Substitutions in a nanobody designed against a Micromonosporaceae helix-turn-helix protein

The starting design was a 120-residue nanobody, modelled against a mostly helical face of a helix-turn-helix domain-containing protein from Micromonosporaceae. However plausible they seem, the structures and binding effects described here were computed, not measured.

Target sequence, possibly a single domain: MTTTTTEPPRLVRVEEAARLLNVGRSLAYELVRTGRLRSLKLGNRRLIPREAIEEMIAALTDEQGSH

Starting nanobody: DVQLVESGGGLVQPGGSLRLSCAASGDISKFTQLGWYRQAPGKQRELVATIYSTGSINYADSVKGRFTISRDNAKNTVYLQMNSLRPEDTAVYYCNAFRLYSASDAGDYWGQGTLVTVSS

Here is the predicted structure of the unmutated complex.
Amino acid sequence: MTTTTTEPPRLVRVEEAARLLNVGRSLAYELVRTGRLRSLKLGNRRLIPREAIEEMIAALTDEQGSH
Amino acid sequence: DVQLVESGGGLVQPGGSLRLSCAASGDISKFTQLGWYRQAPGKQRELVATIYSTGSINYADSVKGRFTISRDNAKNTVYLQMNSLRPEDTAVYYCNAFRLYSASDAGDYWGQGTLVTVSS
Repeated sequence: MTTTTTEPPRLVRVEEAARLLNVGRSLAYELVRTGRLRSLKLGNRRLIPREAIEEMIAALTDEQGSH
Repeated sequence: DVQLVESGGGLVQPGGSLRLSCAASGDISKFTQLGWYRQAPGKQRELVATIYSTGSINYADSVKGRFTISRDNAKNTVYLQMNSLRPEDTAVYYCNAFRLYSASDAGDYWGQGTLVTVSS
């Protein structure tokens, strides 16, 4: 039996951020490049805090005129 | 479609303050993010500050504690209060409005820019 019960990574690669936001890869890279999706460098890797993804999702939900 | 017009730039001494305004031709509450970017001569455009529709704010490290972004939805205006200005802050400052329409479609609107010169 194998189960994965680990918490989601707190830092993710741009490709995973694209998947979590359900946006195209090109758009995700553009969001990071322009600073709209905040990111950090760890060594040579560009990573996105999970909190940044949550902030973007919250903003998208708010602009849709939630009831 | 929205048009953005920046104002408030000028010449200022180091240590001084300026307040930039960005007037929008339409409803700014519909945008995912509003923000300020800057571009110094010979350099790439860089983020200064953004404010999400939720009110969450992000600043570039170089301006934290000195600059404050704010917005007034009733006036369709975004502000950047710049304090303790340094020569390194000299740049053209651009207002930006961003809205994500779909997984592959986004609106990205820019003003014409306002020049800030910090010189002793």

Numbering is sequential along each chain and follows no antibody scheme. Target R36 lay among binder Q33 and F98, with a hydrogen bond to N96 and a salt bridge to D108. In CDR2, Y52, S53 and T54 rested along the target helix bearing E55, M56, A58 and A59, while binder T32 and R99 reached target E63. In CDR3, L100 sat against target L27 and L60, and A103 paired backbone to backbone with target G24. Framework Y37 donated a hydrogen bond to the backbone of target T34. Each mutant was built on and compared with the best design so far, called the reference.

The first mutant combined T32K in CDR1 with D108Y in CDR3, replacing the hydrogen-bond partner of target E63 and the salt-bridge partner of target R36. Predicted affinity was lower, and the starting design stayed. No reliable pose emerged. Removing the negative charge beside R36 was a plausible cause, though the substitutions were not separated.

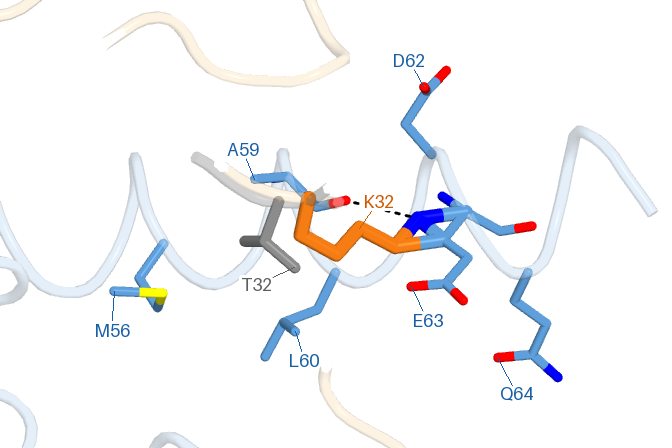
T32K near target A59, L60 and E63, with the old side chain gray, the new one orange and target residues blue. Here and below, any dashes link polar atoms that lie close in one sampled model; some don't hold up in repeat predictions, and the text doesn't count them.

Q33L and S53R came next. Binder Q33 had lain against target R36 and hydrogen-bonded to its backbone, while S53 had bonded to the backbone of target A59. The mutant scored above the starting design and became the reference. L33 touched target M56 as well as R36, and R53 stretched along target D62 and E63, forming a salt bridge with D62. Binder A103 gained contact with target V23, and T32 lost its bond to E63. Either the added nonpolar contact or the new charge pair could have supplied the gain.

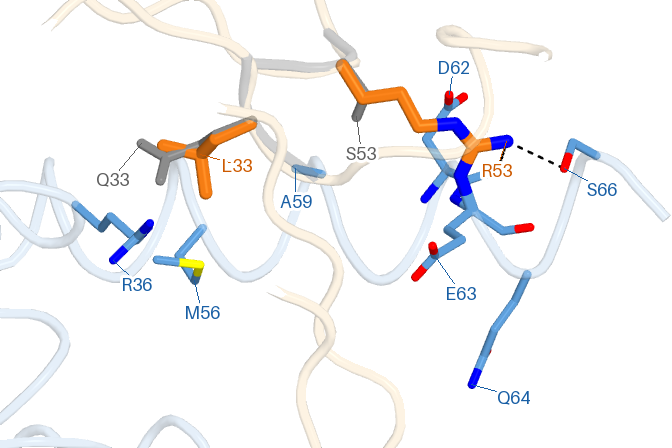
Q33L and S53R with target R36, M56, A59, D62 and E63.

Y52G removed a CDR2 ring that had covered target E55, M56 and A59 and hydrogen-bonded to the R36 backbone. Computed binding went down sharply, and the nanobody could not be placed with confidence. Glycine probably left that patch of helix uncovered and may have loosened the loop.

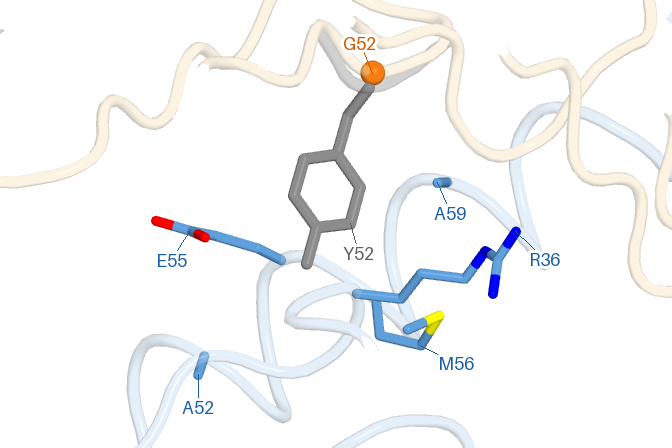
Y52G laid onto the reference pose, beside target R36, E55, M56 and A59.

N96Y replaced a CDR3 asparagine that had hydrogen-bonded to target R36. The mutant was far inferior by the score. Its pose was uncertain, but a bulky ring seemed unlikely to fit where a small amide had met the arginine.

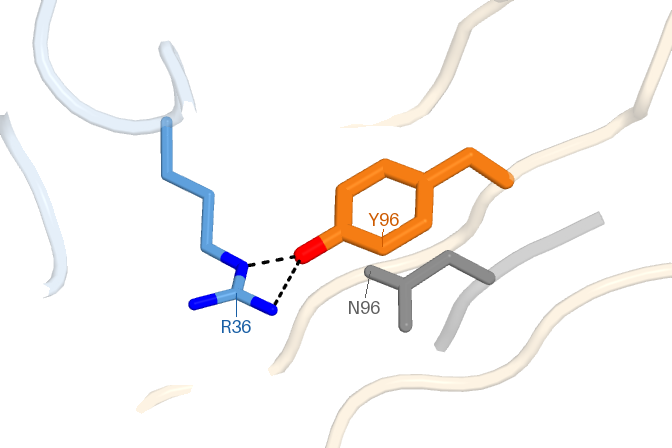
N96Y beside target R36.

Y52K put lysine in place of the tyrosine lying over target E55, M56 and A59. Predicted binding was essentially unchanged, and tyrosine was retained. Lysine touched the same helix residues without bonding to the R36 backbone, and binder T32 picked up target A59. Its long carbon chain apparently supplied the coverage that glycine could not, suggesting that neither the ring nor its hydrogen bond was essential.

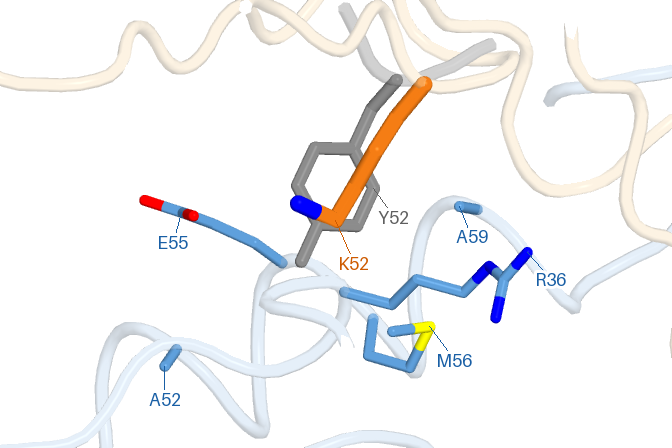
Y52K with target R36, E55, M56 and A59.

S102H changed a CDR3 serine that only grazed target L27. The mutant scored level with the reference and was not kept. Histidine was just as peripheral, which probably explained the tolerance. Elsewhere, binder T32 regained its bond to target E63, while L33 lost target M56 and A103 lost target V23.

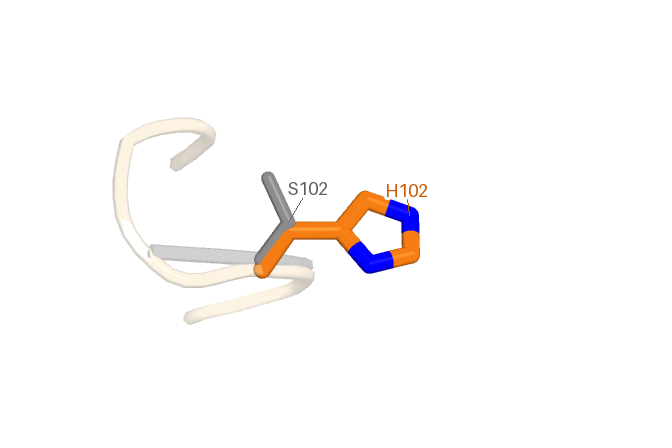
S102H, with no target residue close enough to draw.

R99K altered a CDR3 arginine that, despite its salt bridge in the starting design, had no persistent target contact in the reference. Predicted affinity stayed about the same, and arginine remained. Lysine found no lasting partner either, consistent with a charge-preserving swap at a loosely engaged position.

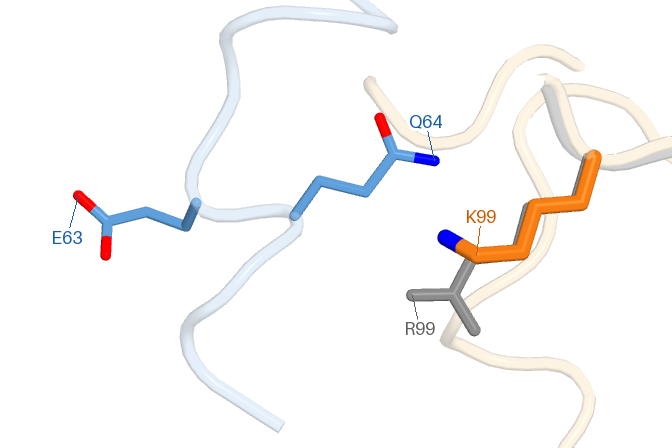
R99K near target E63 and Q64.

T32G and T54N were made together. In the reference, binder T32 touched target L60, and T54 rested on target A58 and A59. Predicted binding was reduced, with no dependable pose to inspect. Glycine could have given up the L60 contact, and the more polar asparagine could have suited the alanines poorly.

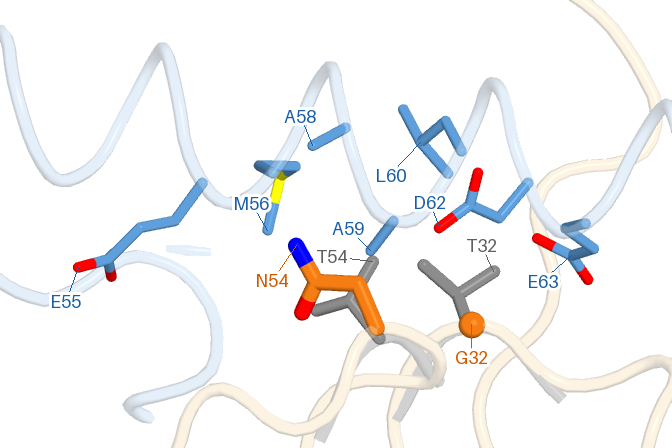
T32G and T54N along the target helix bearing A58, A59, L60 and E63.

R53Y exchanged the CDR2 arginine that lay along target D62 and E63 and paired with the charge of D62. The mutant scored far below the reference. Although its placement was unresolved, the likely cost was the loss of a positive charge facing this acidic stretch.

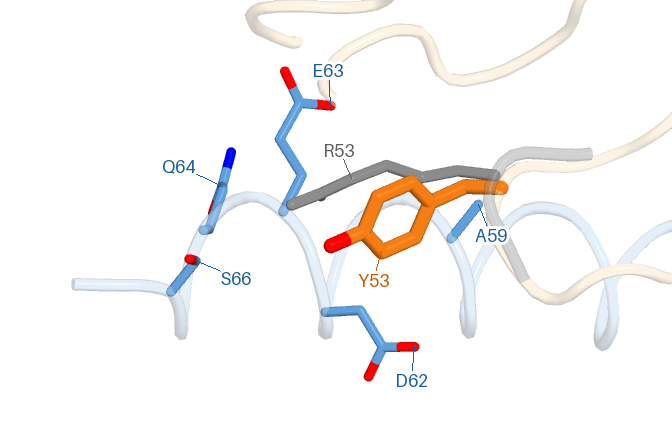
R53Y with target A59, D62 and E63.

T54V and D108T changed the binder residues facing target A58 and A59 and salt-bridging target R36, respectively. Computed binding went down, and the model gave no trustworthy arrangement. Valine kept the shape of threonine without its hydroxyl, while T108 lacked the charge to complement R36, so either loss could have mattered.

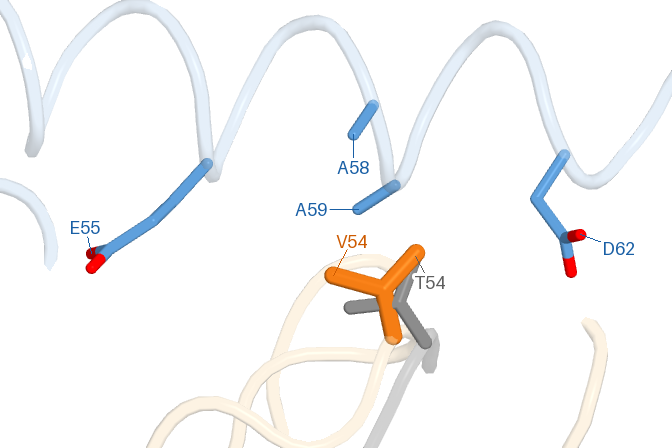
T54V near target E55, A58, A59 and D62.

L33D introduced aspartate where the CDR1 leucine had nestled against target R36 and M56. Predicted affinity was much lower, and no convincing complex formed. An acid near arginine might look attractive, but this position probably needed to cover nonpolar atoms, and burying a charge beside methionine would be costly.

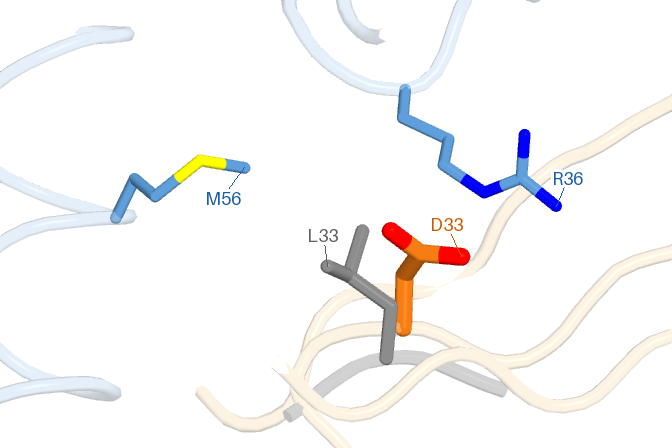
L33D beside target R36 and M56.

Y52F removed just the hydroxyl from the tyrosine that covered target E55, M56 and A59 and bonded to the R36 backbone. Predicted binding was greatly improved, and this mutant became the reference, carrying L33 and R53 with it. F52 kept the helix contacts without the hydrogen bond, and binder S56 now touched and hydrogen-bonded to target E55. The hydroxyl may have cost more to bury than its bond returned. Lysine had also lacked it, but a rigid, uncharged ring presumably matched this surface better.

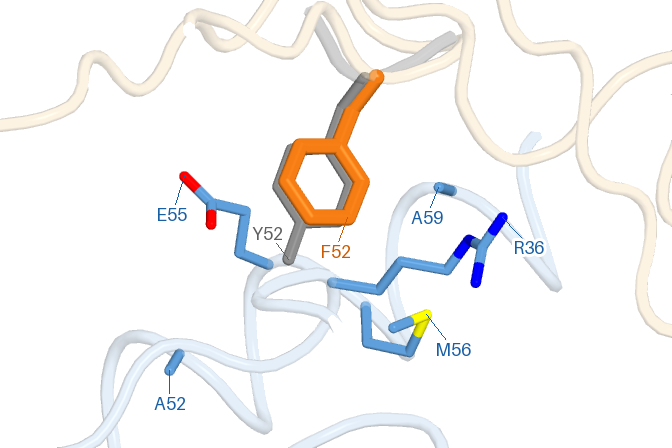
Y52F with target R36, E55, M56 and A59.

D105T replaced a CDR3 aspartate with no consistent partner on the target. Computed binding hardly moved, and the substitution was dropped. T105 only brushed target L27, suggesting a position at the rim. Binder R53 gained a hydrogen bond to the backbone of target A59 and T54 reached target D62, without evident benefit.

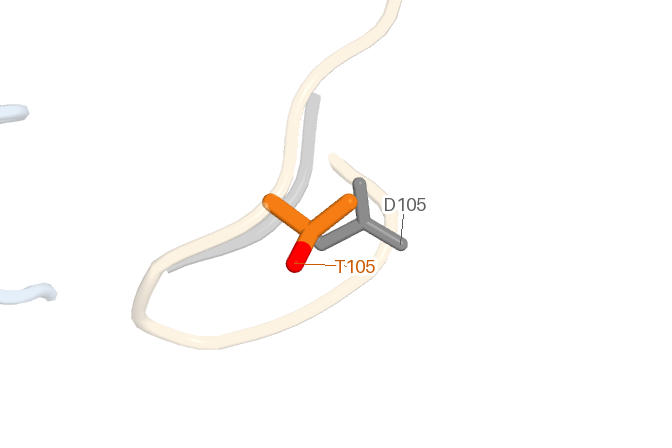
D105T, with no target residue within drawing distance.

T54I enlarged the CDR2 threonine resting on target A58 and A59. By the score, it was far inferior to the reference. Isoleucine kept both alanines and added target D62, while binder T32 lost target L60. These contacts did not explain so large a drop, though a bigger nonpolar group beside an acid may have been unfavorable.

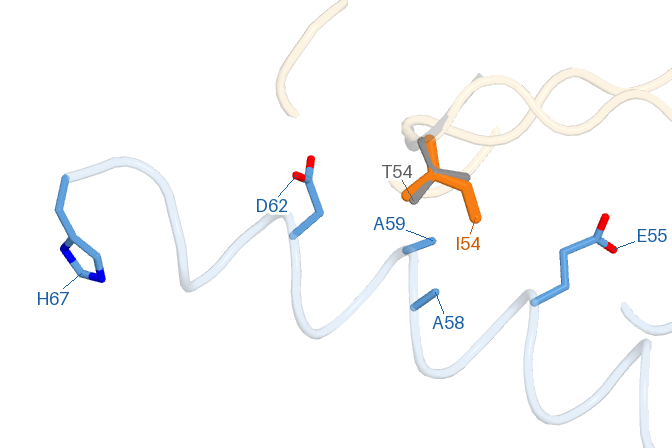
T54I with target E55, A58, A59 and D62.

T54R was paired with S102K, changing the threonine on target A58 and A59 and the serine at the edge of target L27. The pair scored below the reference. R54 kept A58, left A59 and formed a salt bridge with target D62, while K102 merely skimmed target N22. Binder L100 gained target M56, and S104 bonded to the backbone of target G24. However, binder T32, F52 and N58 lost their respective interactions with target L60, A59 and E55. The new salt bridge seemed to come at the expense of the existing fit along the helix, although neither substitution was tested alone.

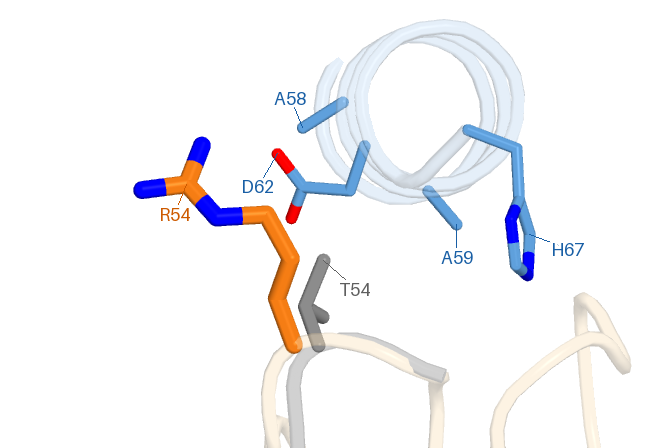
T54R with target A58, A59, D62 and H67.

F52H and D108R replaced the ring over target E55, M56 and A59 and the acid paired with target R36. Predicted affinity was far lower, and the binding geometry was uncertain. Histidine would make the helix contact more polar, and arginine would confront R36 with a like charge. Both could have contributed.

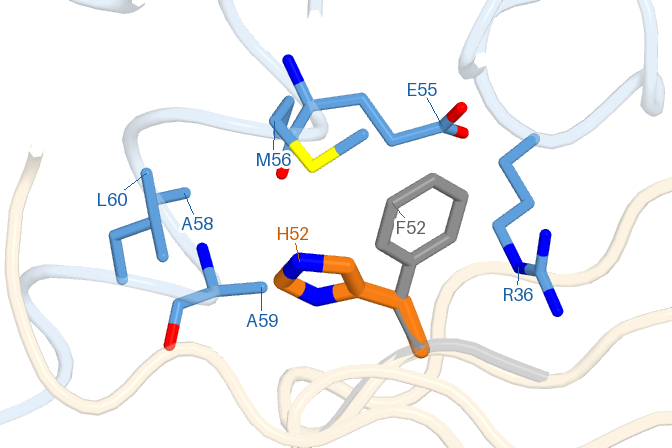
F52H laid onto the reference pose, near target R36, E55, M56 and A59.

N96Y was tried again, now alongside F52, with the asparagine still hydrogen-bonded to target R36 in the reference. Computed binding again went down steeply, leaving no credible pose. The repeat suggested that tyrosine was a poor fit beside R36 whichever of the two rings occupied binder position 52.

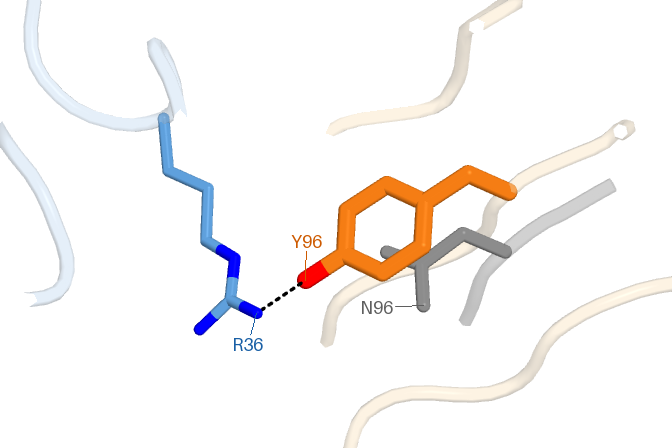
N96Y next to target R36.

F98R and S104L altered CDR3, where F98 had pressed against target L31 and R36 and S104 had scarcely reached target L27. Predicted binding was severely reduced, and the contacts could not be assigned reliably. Trading a ring for a positive charge beside R36 was the more obvious suspect, but its effect was not isolated.

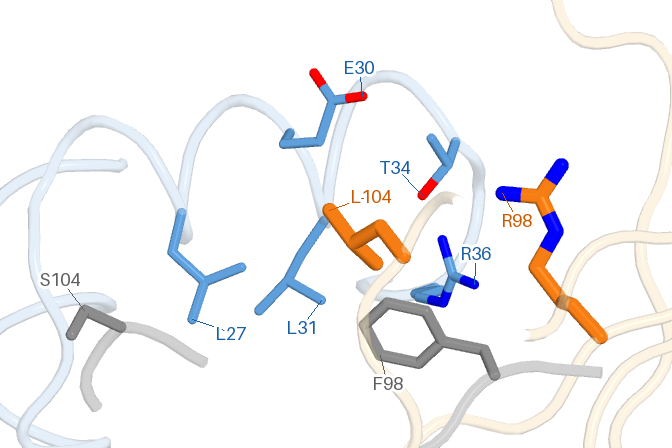
F98R and S104L with target L27, E30, L31, T34 and R36.

L100I moved the branch point of the CDR3 side chain that sat against target L27 and L60. Predicted affinity was higher, and the substitution was kept. Isoleucine held both leucines and also reached target L31, while binder T32 lost its contact with L60. The new shape probably filled this nonpolar patch more closely.

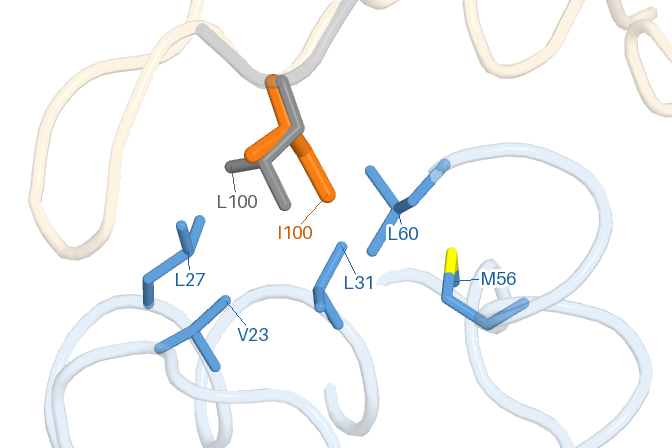
L100I among target V23, L27, L31, M56 and L60.

The best design overall carried Q33L, Y52F, S53R and L100I. It scored far above the starting design, and its interface was predicted with moderate confidence.

Final nanobody: DVQLVESGGGLVQPGGSLRLSCAASGDISKFTLLGWYRQAPGKQRELVATIFRTGSINYADSVKGRFTISRDNAKNTVYLQMNSLRPEDTAVYYCNAFRIYSASDAGDYWGQGTLVTVSS

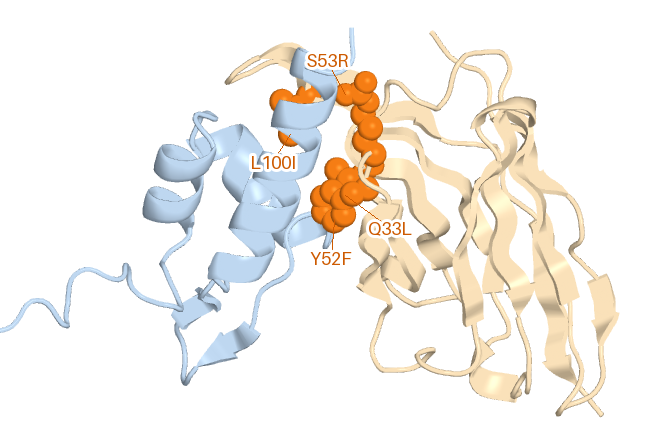
The final complex, with the target pale blue, the binder pale orange and the substituted side chains as orange spheres.

The predictions favored a binder that surrounded target R36 with both nonpolar and polar partners: leucine at binder position 33, phenylalanine at 98, a small hydrogen-bonding amide at 96 and an acid at 108. The evidence for 98 and 108 came from contacts and double mutants only. Along the target helix from E55 to E63, they favored a nonpolar ring at binder position 52, a compact threonine at 54 over the alanines, and arginine at 53 facing D62 and E63. The target's L27, L31 and L60 were best served by isoleucine at binder position 100. In the final model, further support came from binder S56 and N58 bonding to target E55, T32 and R99 engaging target E63, and Y37 and A103 bonding to the target backbone at T34 and G24.

The substitutions tried singly at binder positions 99, 102 and 105 made little difference. The changes to avoid, as far as the predictions went, were removing the side chain at 52, placing an acid at 33, putting tyrosine at 53 or 96, enlarging 54 and, less certainly, giving up the ring at 98 or the negative charge at 108.